The target is a DUF6292 domain-containing protein from Amycolatopsis. Its binding site spans several strands and the neighboring helices and loops, with acidic residues around a largely nonpolar patch.

Target sequence: MDIDDSTPQWRRLCHYVSEVAVAVGVGPEACCCSPDTRANAYIAVEHRIPRYAERDVALLWDEENGWAVAVETGCGEDLLVLHYLDGEITPAPDVVADFLDSVVLSTPAATPHPIG

The starting design is a 65-residue minibinder that meets this site with its second and third helices.

Starting sequence: SMSEEEIIFEIERIMKRNYSKSRFRVLMFLLRQSPRRLLDKLRSFGPYEPSDWYRRLIRLVRALI

Co-folded model of the target and the binder:
Amino acid sequence: MDIDDSTPQWRRLCHYVSEVAVAVGVGPEACCCSPDTRANAYIAVEHRIPRYAERDVALLWDEENGWAVAVETGCGEDLLVLHYLDGEITPAPDVVADFLDSVVLSTPAATPHPIG
Amino acid sequence: SMSEEEIIFEIERIMKRNYSKSRFRVLMFLLRQSPRRLLDKLRSFGPYEPSDWYRRLIRLVRALI
Repeated sequence: MDIDDSTPQWRRLCHYVSEVAVAVGVGPEACCCSPDTRANAYIAVEHRIPRYAERDVALLWDEENGWAVAVETGCGEDLLVLHYLDGEITPAPDVVADFLDSVVLSTPAATPHPIG
Repeated sequence: SMSEEEIIFEIERIMKRNYSKSRFRVLMFLLRQSPRRLLDKLRSFGPYEPSDWYRRLIRLVRALI
């Protein structure tokens, strides 16, 4: 399966994720896109969430659920999703940054309706 | 020879020692997704002059593929 190496869709996803990374204050070394099995992305942000002050925080994206804020378990286990960004799957980068800020400040987004 | 668990542990150790925190976090996420993804990422920003630790890291990741 070689379609993910140079397809326009792959390049567009990576560019969008890089714009979100800039909006949340990190560089390209802190993010990645994974188009092969199911399109998804990861951004290692430097924010801390007061309830989980000892845990690293990440932004996750996938084509089914859109963006989410998660904390890392710290023991090599999976990420724990705390909140999904309601609305568009690929909103403007500043919308994602505002969402992250609201979760960090313990202020939920205007319409926080996580489904699962 | 090393078990898969021992290989993964050594990969984690080398990456944690030699990359920034941000890069380490991305690389661990990629490893959990697929060793192929990790390999591709490592090669995208590997050192201009390969060191012993980098060559060993690449060898270990390739052993998982």

All structures and changes in binding described here are predictions, with no measurement behind them. Mutations are always in the binder, and each design is built from and compared with the best design so far.

## Design 1

Q: V26, in helix 2, rests against target A30, C31, C32 and Y42, while K41, in helix 3, has no steady partner. What do V26->Y and K41->W do?

A: Predicted binding is greatly reduced, and no reliable bound arrangement emerges. Tyrosine may be too large for valine's space, though the tryptophan could contribute.

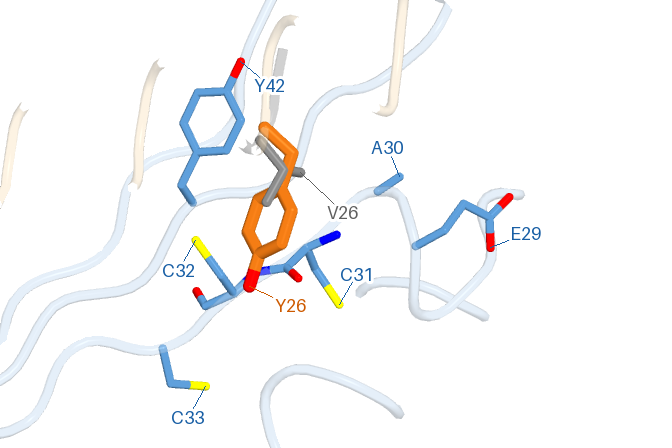
V26->Y laid onto the earlier pose near target A30, C31, C32 and Y42, with the old side chain gray, the new one orange and target residues blue. The close-ups each come from a single predicted structure, whose polar contacts are dashed; the text goes by what most predictions agree on, which may be fewer bonds.

## Design 2

Q: V26->A shrinks the same valine, and R37->N replaces a helix 3 arginine that forms a salt bridge with target D36. What follows?

A: Predicted binding is reduced. The binder shifts, A26 reaches target C31, C32 and Y42 but not A30, and N37 only grazes D36. The lost salt bridge may matter, but the two effects cannot be separated.

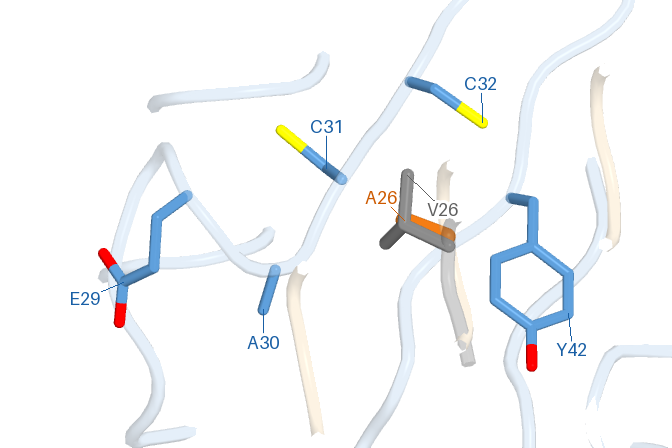
V26->A beside target A30, C31, C32 and Y42.

## Design 3

Q: In helix 2, S22 touches target A30, and F29 lies against target C32, Y42 and L79. How do S22->A and F29->W fare?

A: Predicted binding is improved, and both mutations are carried forward. A22 still touches target A30, while W29 keeps C32 and Y42 and trades L79 for S34, N40 and A41. The broader ring probably covers the strands better, and alanine may steady the helix.

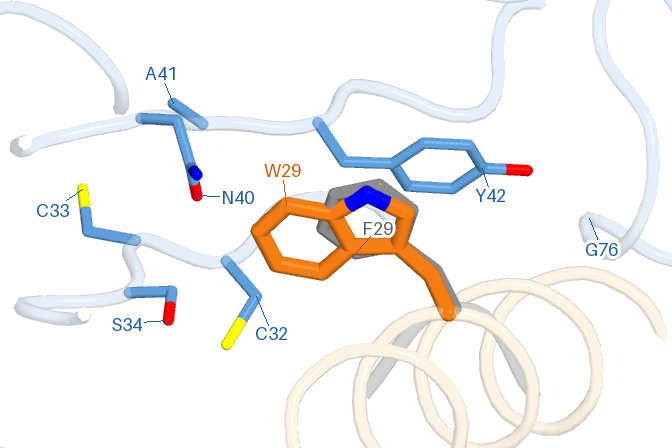
F29->W among target C32, S34, N40, A41 and Y42.

## Design 4

Q: R25, in helix 2, forms salt bridges with target D56 and E72 and hydrogen bonds with the backbone of V45 and V57. Binder R32, two turns along, touches target E77. What happens with R25->F and R32->S?

A: Predicted binding is sharply reduced, leaving the binder's placement uncertain. A likely cause is that phenylalanine can make none of R25's polar bonds.

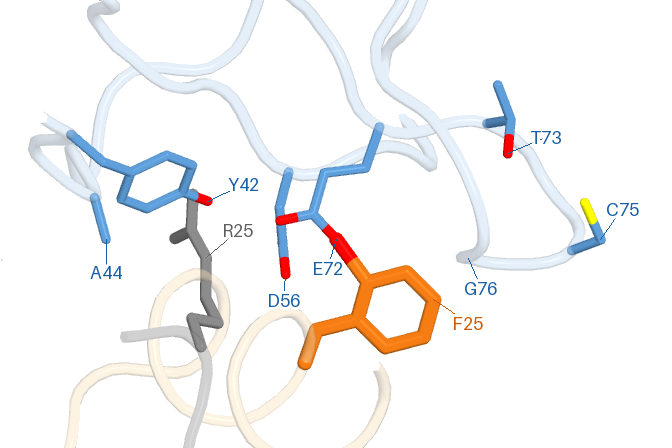
R25->F near target Y42, A44, D56 and E72.

## Design 5

Q: What if those arginines, facing target D56, E72 and E77, undergo R25->I and R32->Y?

A: The result is greatly reduced predicted binding, with no dependable model of the complex. Isoleucine would presumably leave the target's acids and backbone oxygens without a hydrogen bond donor.

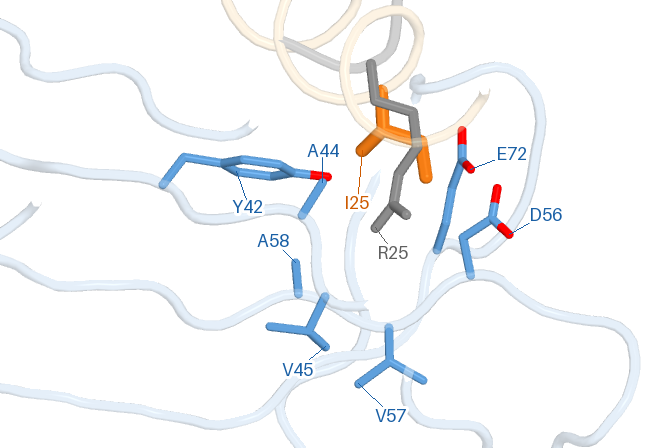
R25->I beside target V45, D56, V57 and E72.

## Design 6

Q: W29 covers the patch around target C32 and Y42, and Q33, also in helix 2, hydrogen bonds to target S34. What comes of W29->M and Q33->F?

A: Predicted binding is much reduced, and the binder finds no clear position. Giving up a broad ring and a polar contact together probably removes too much support.

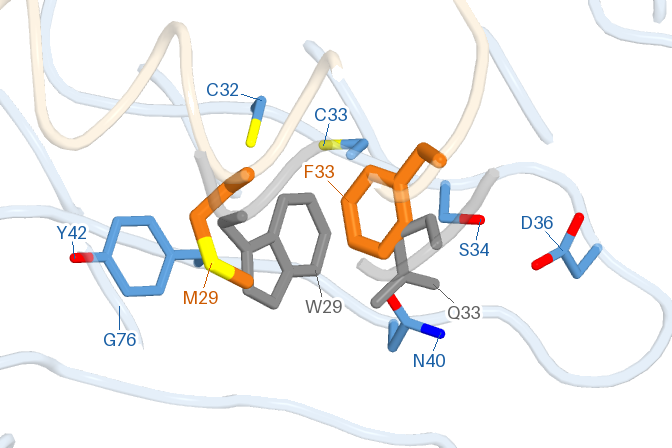
W29->M and Q33->F near target C32, S34, N40 and Y42.

## Design 7

Q: R25->Y replaces the partner of target D56 and E72, and K41->M changes a residue with no lasting contact. What is the effect?

A: Predicted binding is greatly reduced, and the complex cannot be modelled with confidence. Tyrosine can donate a hydrogen bond, but its long, rigid, neutral side chain may fit this acidic pocket poorly.

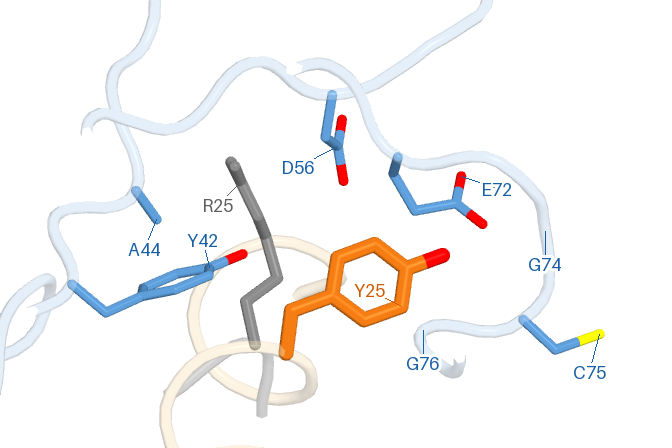
R25->Y near target Y42, D56 and E72.

## Design 8

Q: F24, in helix 2, touches target C75, and V26 sits against target A30, C31, C32 and Y42. How does the binder respond to F24->M and V26->F?

A: Its predicted binding is strongly reduced, with no trustworthy pose. Together with design 1, this suggests that position 26 lacks room for an aromatic ring.

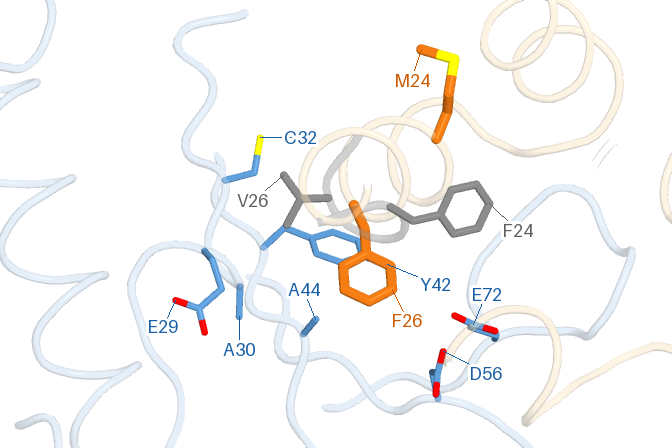
V26->F and F24->M with target A30, C32, Y42 and D56.

## Design 9

Q: R25 pairs with target D56 and E72, while R37 now contacts target P35 and the backbone of C33. What do R25->H and R37->N bring?

A: Predicted binding is essentially unchanged, and neither mutation is kept. H25 lies against target Y42 and E72 and hydrogen bonds to D56, while N37 makes only glancing contact. Binder R32 gains a salt bridge with target E72. Compact, polar histidine apparently does part of arginine's job, perhaps helped by that bridge.

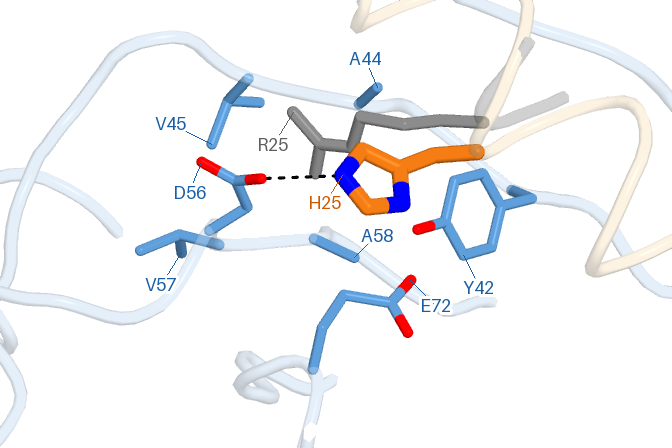
R25->H among target Y42, D56 and E72.

## Design 10

Q: K21, in helix 2, forms a salt bridge with target D56 near the like charge of target R48. V26 touches target A30, C31, C32 and Y42. What about K21->R with V26->A?

A: Predicted binding is improved, making this the best design so far. R21 has the same neighbors as the lysine, A26 gives up target C32, and binder S34 gains a hydrogen bond to target D36. These contacts do not clearly explain the gain. Since A26 also appears in design 2, any benefit from it may depend on its surroundings.

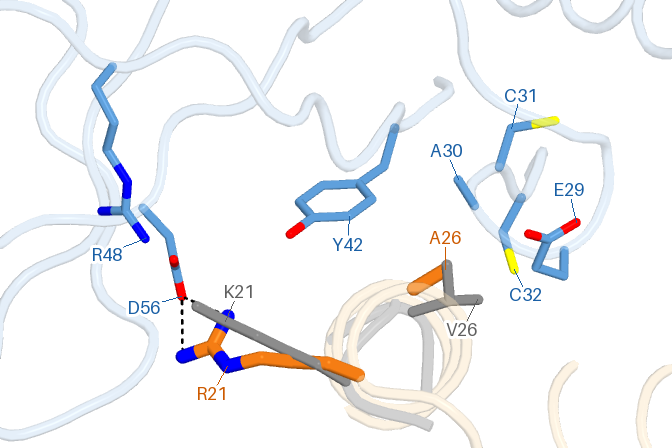
V26->A and K21->R with target A30, Y42, R48 and D56.

## Design 11

Q: L30, in helix 2, touches target C32, and binder S34, in the following loop, hydrogen bonds to target D36. Where do L30->F and S34->H lead?

A: They lead to reduced predicted binding. F30 adds contacts with target S34 and P35, and H34 hydrogen bonds to target S34 instead of D36. Binder A26 and Q33 each lose a contact, so the larger side chains may displace their neighbors.

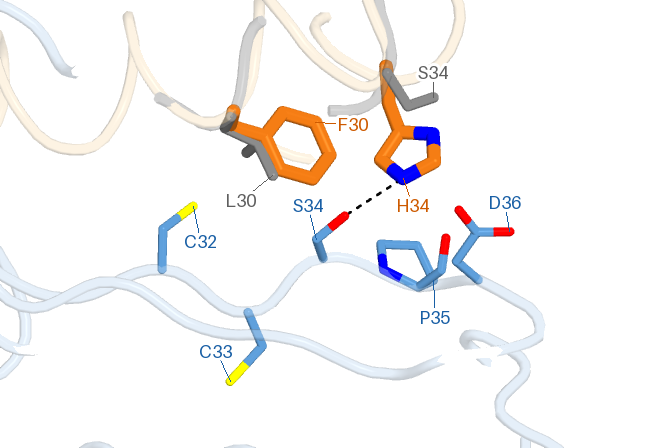
L30->F and S34->H along target C32, S34, P35 and D36.

## Design 12

Q: A26 nestles against target A30, C31 and Y42, and its neighbor L27 just brushes target C32. What results from A26->K and L27->A?

A: Predicted binding is greatly reduced, and no convincing complex forms. A long, charged lysine probably cannot fit the tight, mostly nonpolar space at position 26.

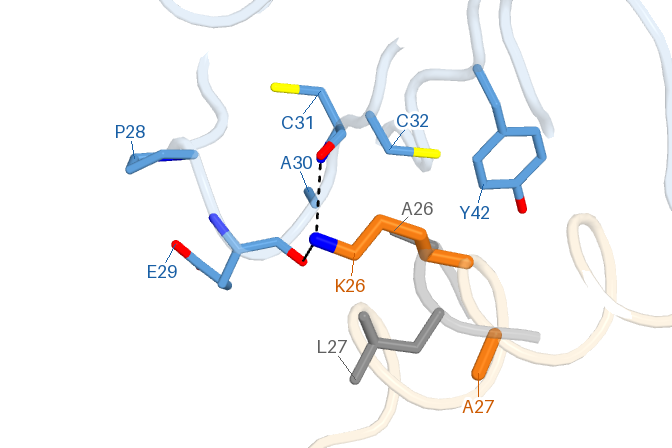
A26->K and L27->A near target A30, C31, C32 and Y42.

## Design 13

Q: F24 now has no steady contact, and binder S34 hydrogen bonds to target D36. How do F24->L and S34->N turn out?

A: Predicted binding is improved, and both are kept. L24 touches target C75, as does binder R25, while N34 keeps the hydrogen bond and also rests against target D36. A closer fit at either edge of the site could be responsible.

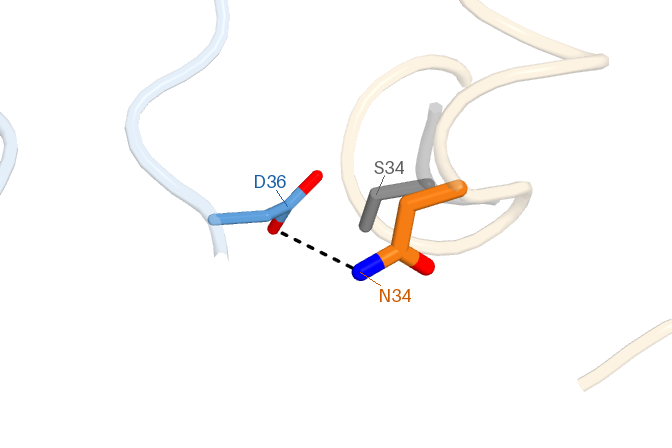
S34->N beside target D36.

## Design 14

Q: Q33 touches target S34, and R37 lies on target P35 while pairing with D36. What do Q33->K and R37->W change?

A: Predicted binding is sharply reduced. K33 takes over the salt bridge and W37 reaches target D5, W10, C33 and P35, but binder N34 loses its hydrogen bond to target D36. The added bulk may disturb the polar arrangement there.

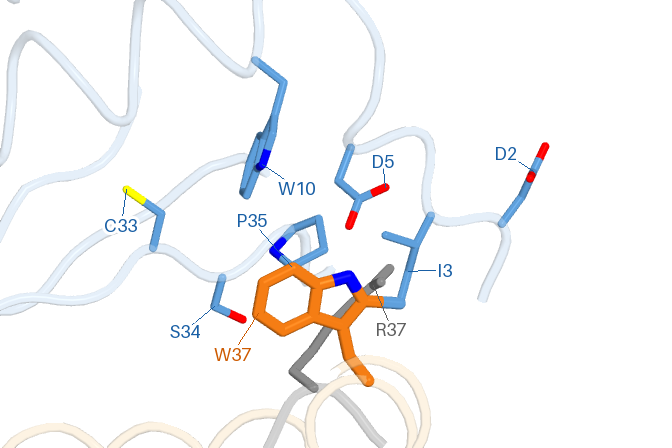
R37->W among target D5, W10, C33 and P35.

## Design 15

Q: A26 touches target A30, C31 and Y42, and W29 spans target C32, S34, N40, A41 and Y42. What if A26->V and W29->F restore the starting residues?

A: Predicted binding is reduced. V26 regains target C32, while F29 regains L79 but loses S34, N40 and A41. This supports pairing a very small residue with a broad ring, without showing which matters more.

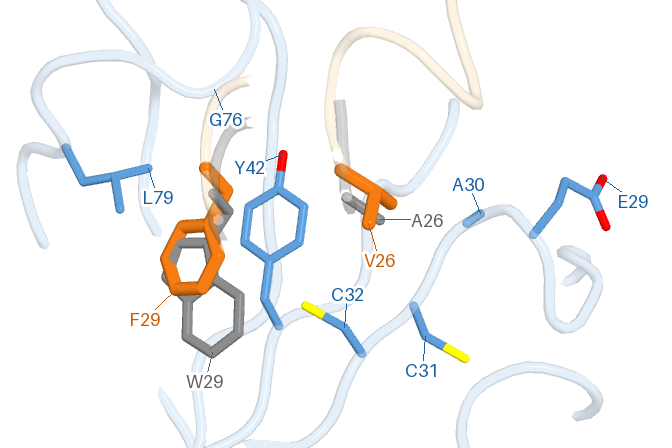
W29->F and A26->V with target A30, C32, Y42 and L79.

## Design 16

Q: In helix 2, R23 touches target E29, and R32 now bonds to target E77 and the backbone of C75. What follows from R23->V and R32->M?

A: Predicted binding is greatly reduced. V23 still touches target E29, but M32 has no steady partner. Losing R32's salt bridge and hydrogen bond is the likelier cause.

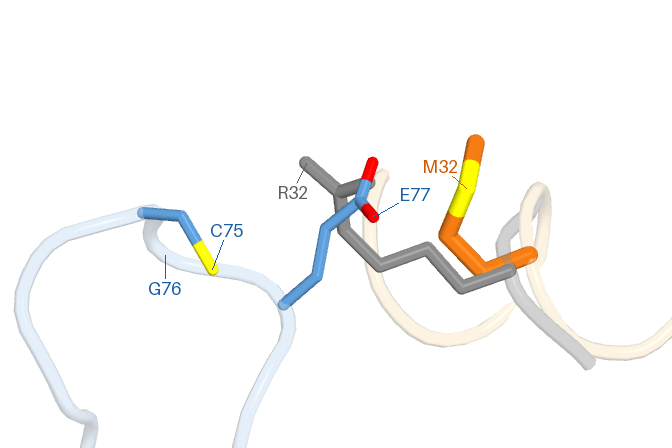
R32->M beside target C75, G76 and E77.

## Design 17

Q: Q33 touches target S34, and D40, in helix 3, sits near the like charge of target D5. How do Q33->K and D40->K fare?

A: Predicted binding is about unchanged, so the best design so far stays. Both lysines only skim the target, and binder R37 loses its salt bridge with target D36. That loss may offset any relief of repulsion.

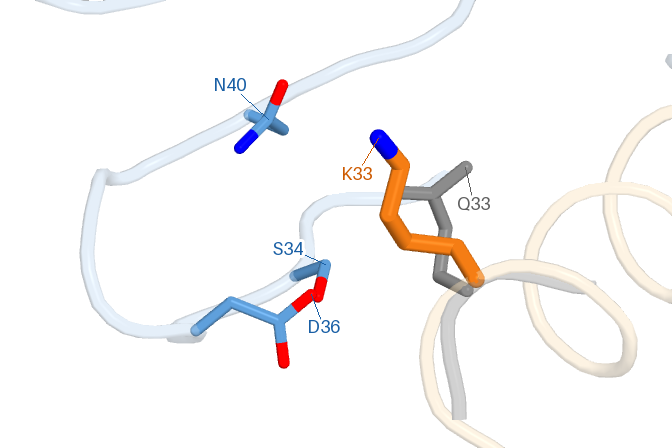
Q33->K near target S34, D36 and N40.

## Design 18

Q: R37 contacts target P35 and D36, and D40 lies near target D5. What happens when R37->W accompanies D40->K?

A: Predicted binding is much reduced. W37 scarcely reaches target P35, and K40 only brushes target D2. Designs 14 and 18 share W37, and their other mutations are tolerated together in design 17, which points to tryptophan as the problem.

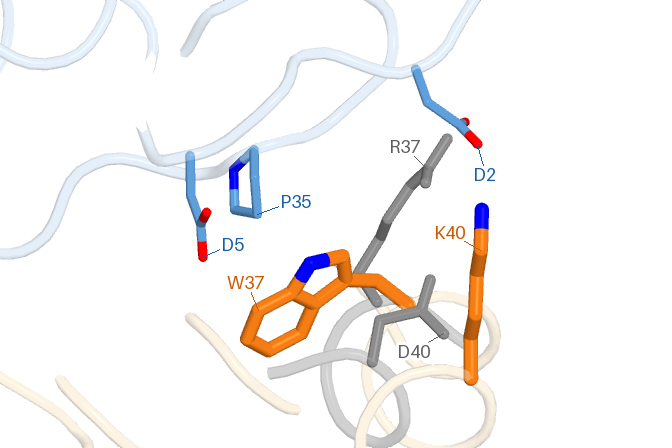
R37->W and D40->K near target D2, D5 and P35, with the old binder laid onto the new pose.

## Design 19

Q: R25 bonds to target D56, E72 and the nearby backbone, and R37 pairs with target D36. What is the effect of R25->A and R37->N?

A: Predicted binding is greatly reduced. A25 touches only target Y42, while N37 hydrogen bonds to target S34 and D36. Because N37 is tolerated in design 9, the lost polar network at position 25 is the probable cause.

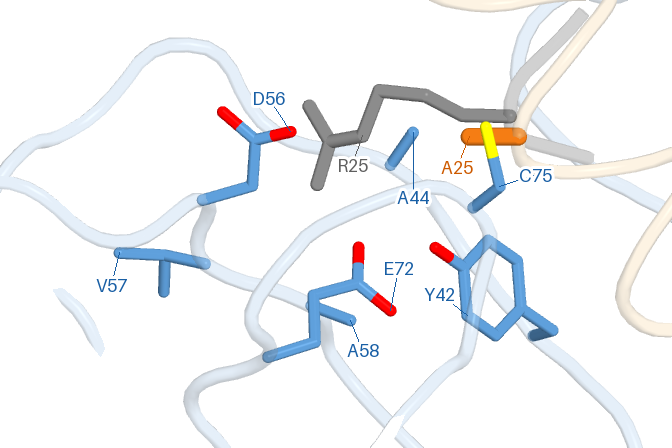
R25->A with target Y42, D56, V57 and E72.

## The final design

Design 13 is the best overall, with greatly improved predicted binding relative to the start. It carries K21->R, S22->A, F24->L, V26->A, F29->W and S34->N.

Final sequence: SMSEEEIIFEIERIMKRNYSRARLRALMWLLRQNPRRLLDKLRSFGPYEPSDWYRRLIRLVRALI

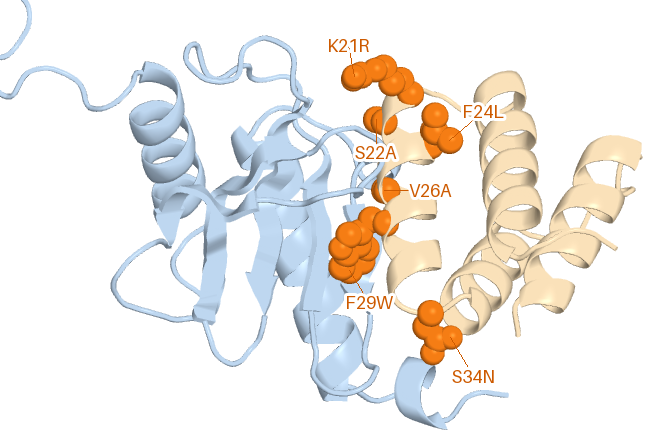
The final complex, with the target pale blue, the binder pale orange and the side chains that differ from the start as orange spheres.

## What this target wants

The predictions favor an interface carried by binder helix 2, although paired mutations make each residue's role an inference. At its center they favor a small residue at 26, against target A30, C31 and Y42, and a broad tryptophan at 29, across the strands. Binder R21, A22 and L24 accompany gains and meet target D56, A30 and C75, respectively.

Around that center, the predictions favor positive charges and hydrogen bond donors facing the target's acids. Binder R25 serves target D56, E72 and the adjacent backbone, with histidine the only tolerated substitute among those tried. Binder R32 serves target E77 and the C75 backbone, and binder N34 and R37 share target D36.

The predictions disfavor nonpolar residues or tyrosine at binder position 25, large side chains at 26, smaller ones at 29, loss of arginine at 32, added bulk at 30 and 34 together, and tryptophan at 37, even where it touches more of the target.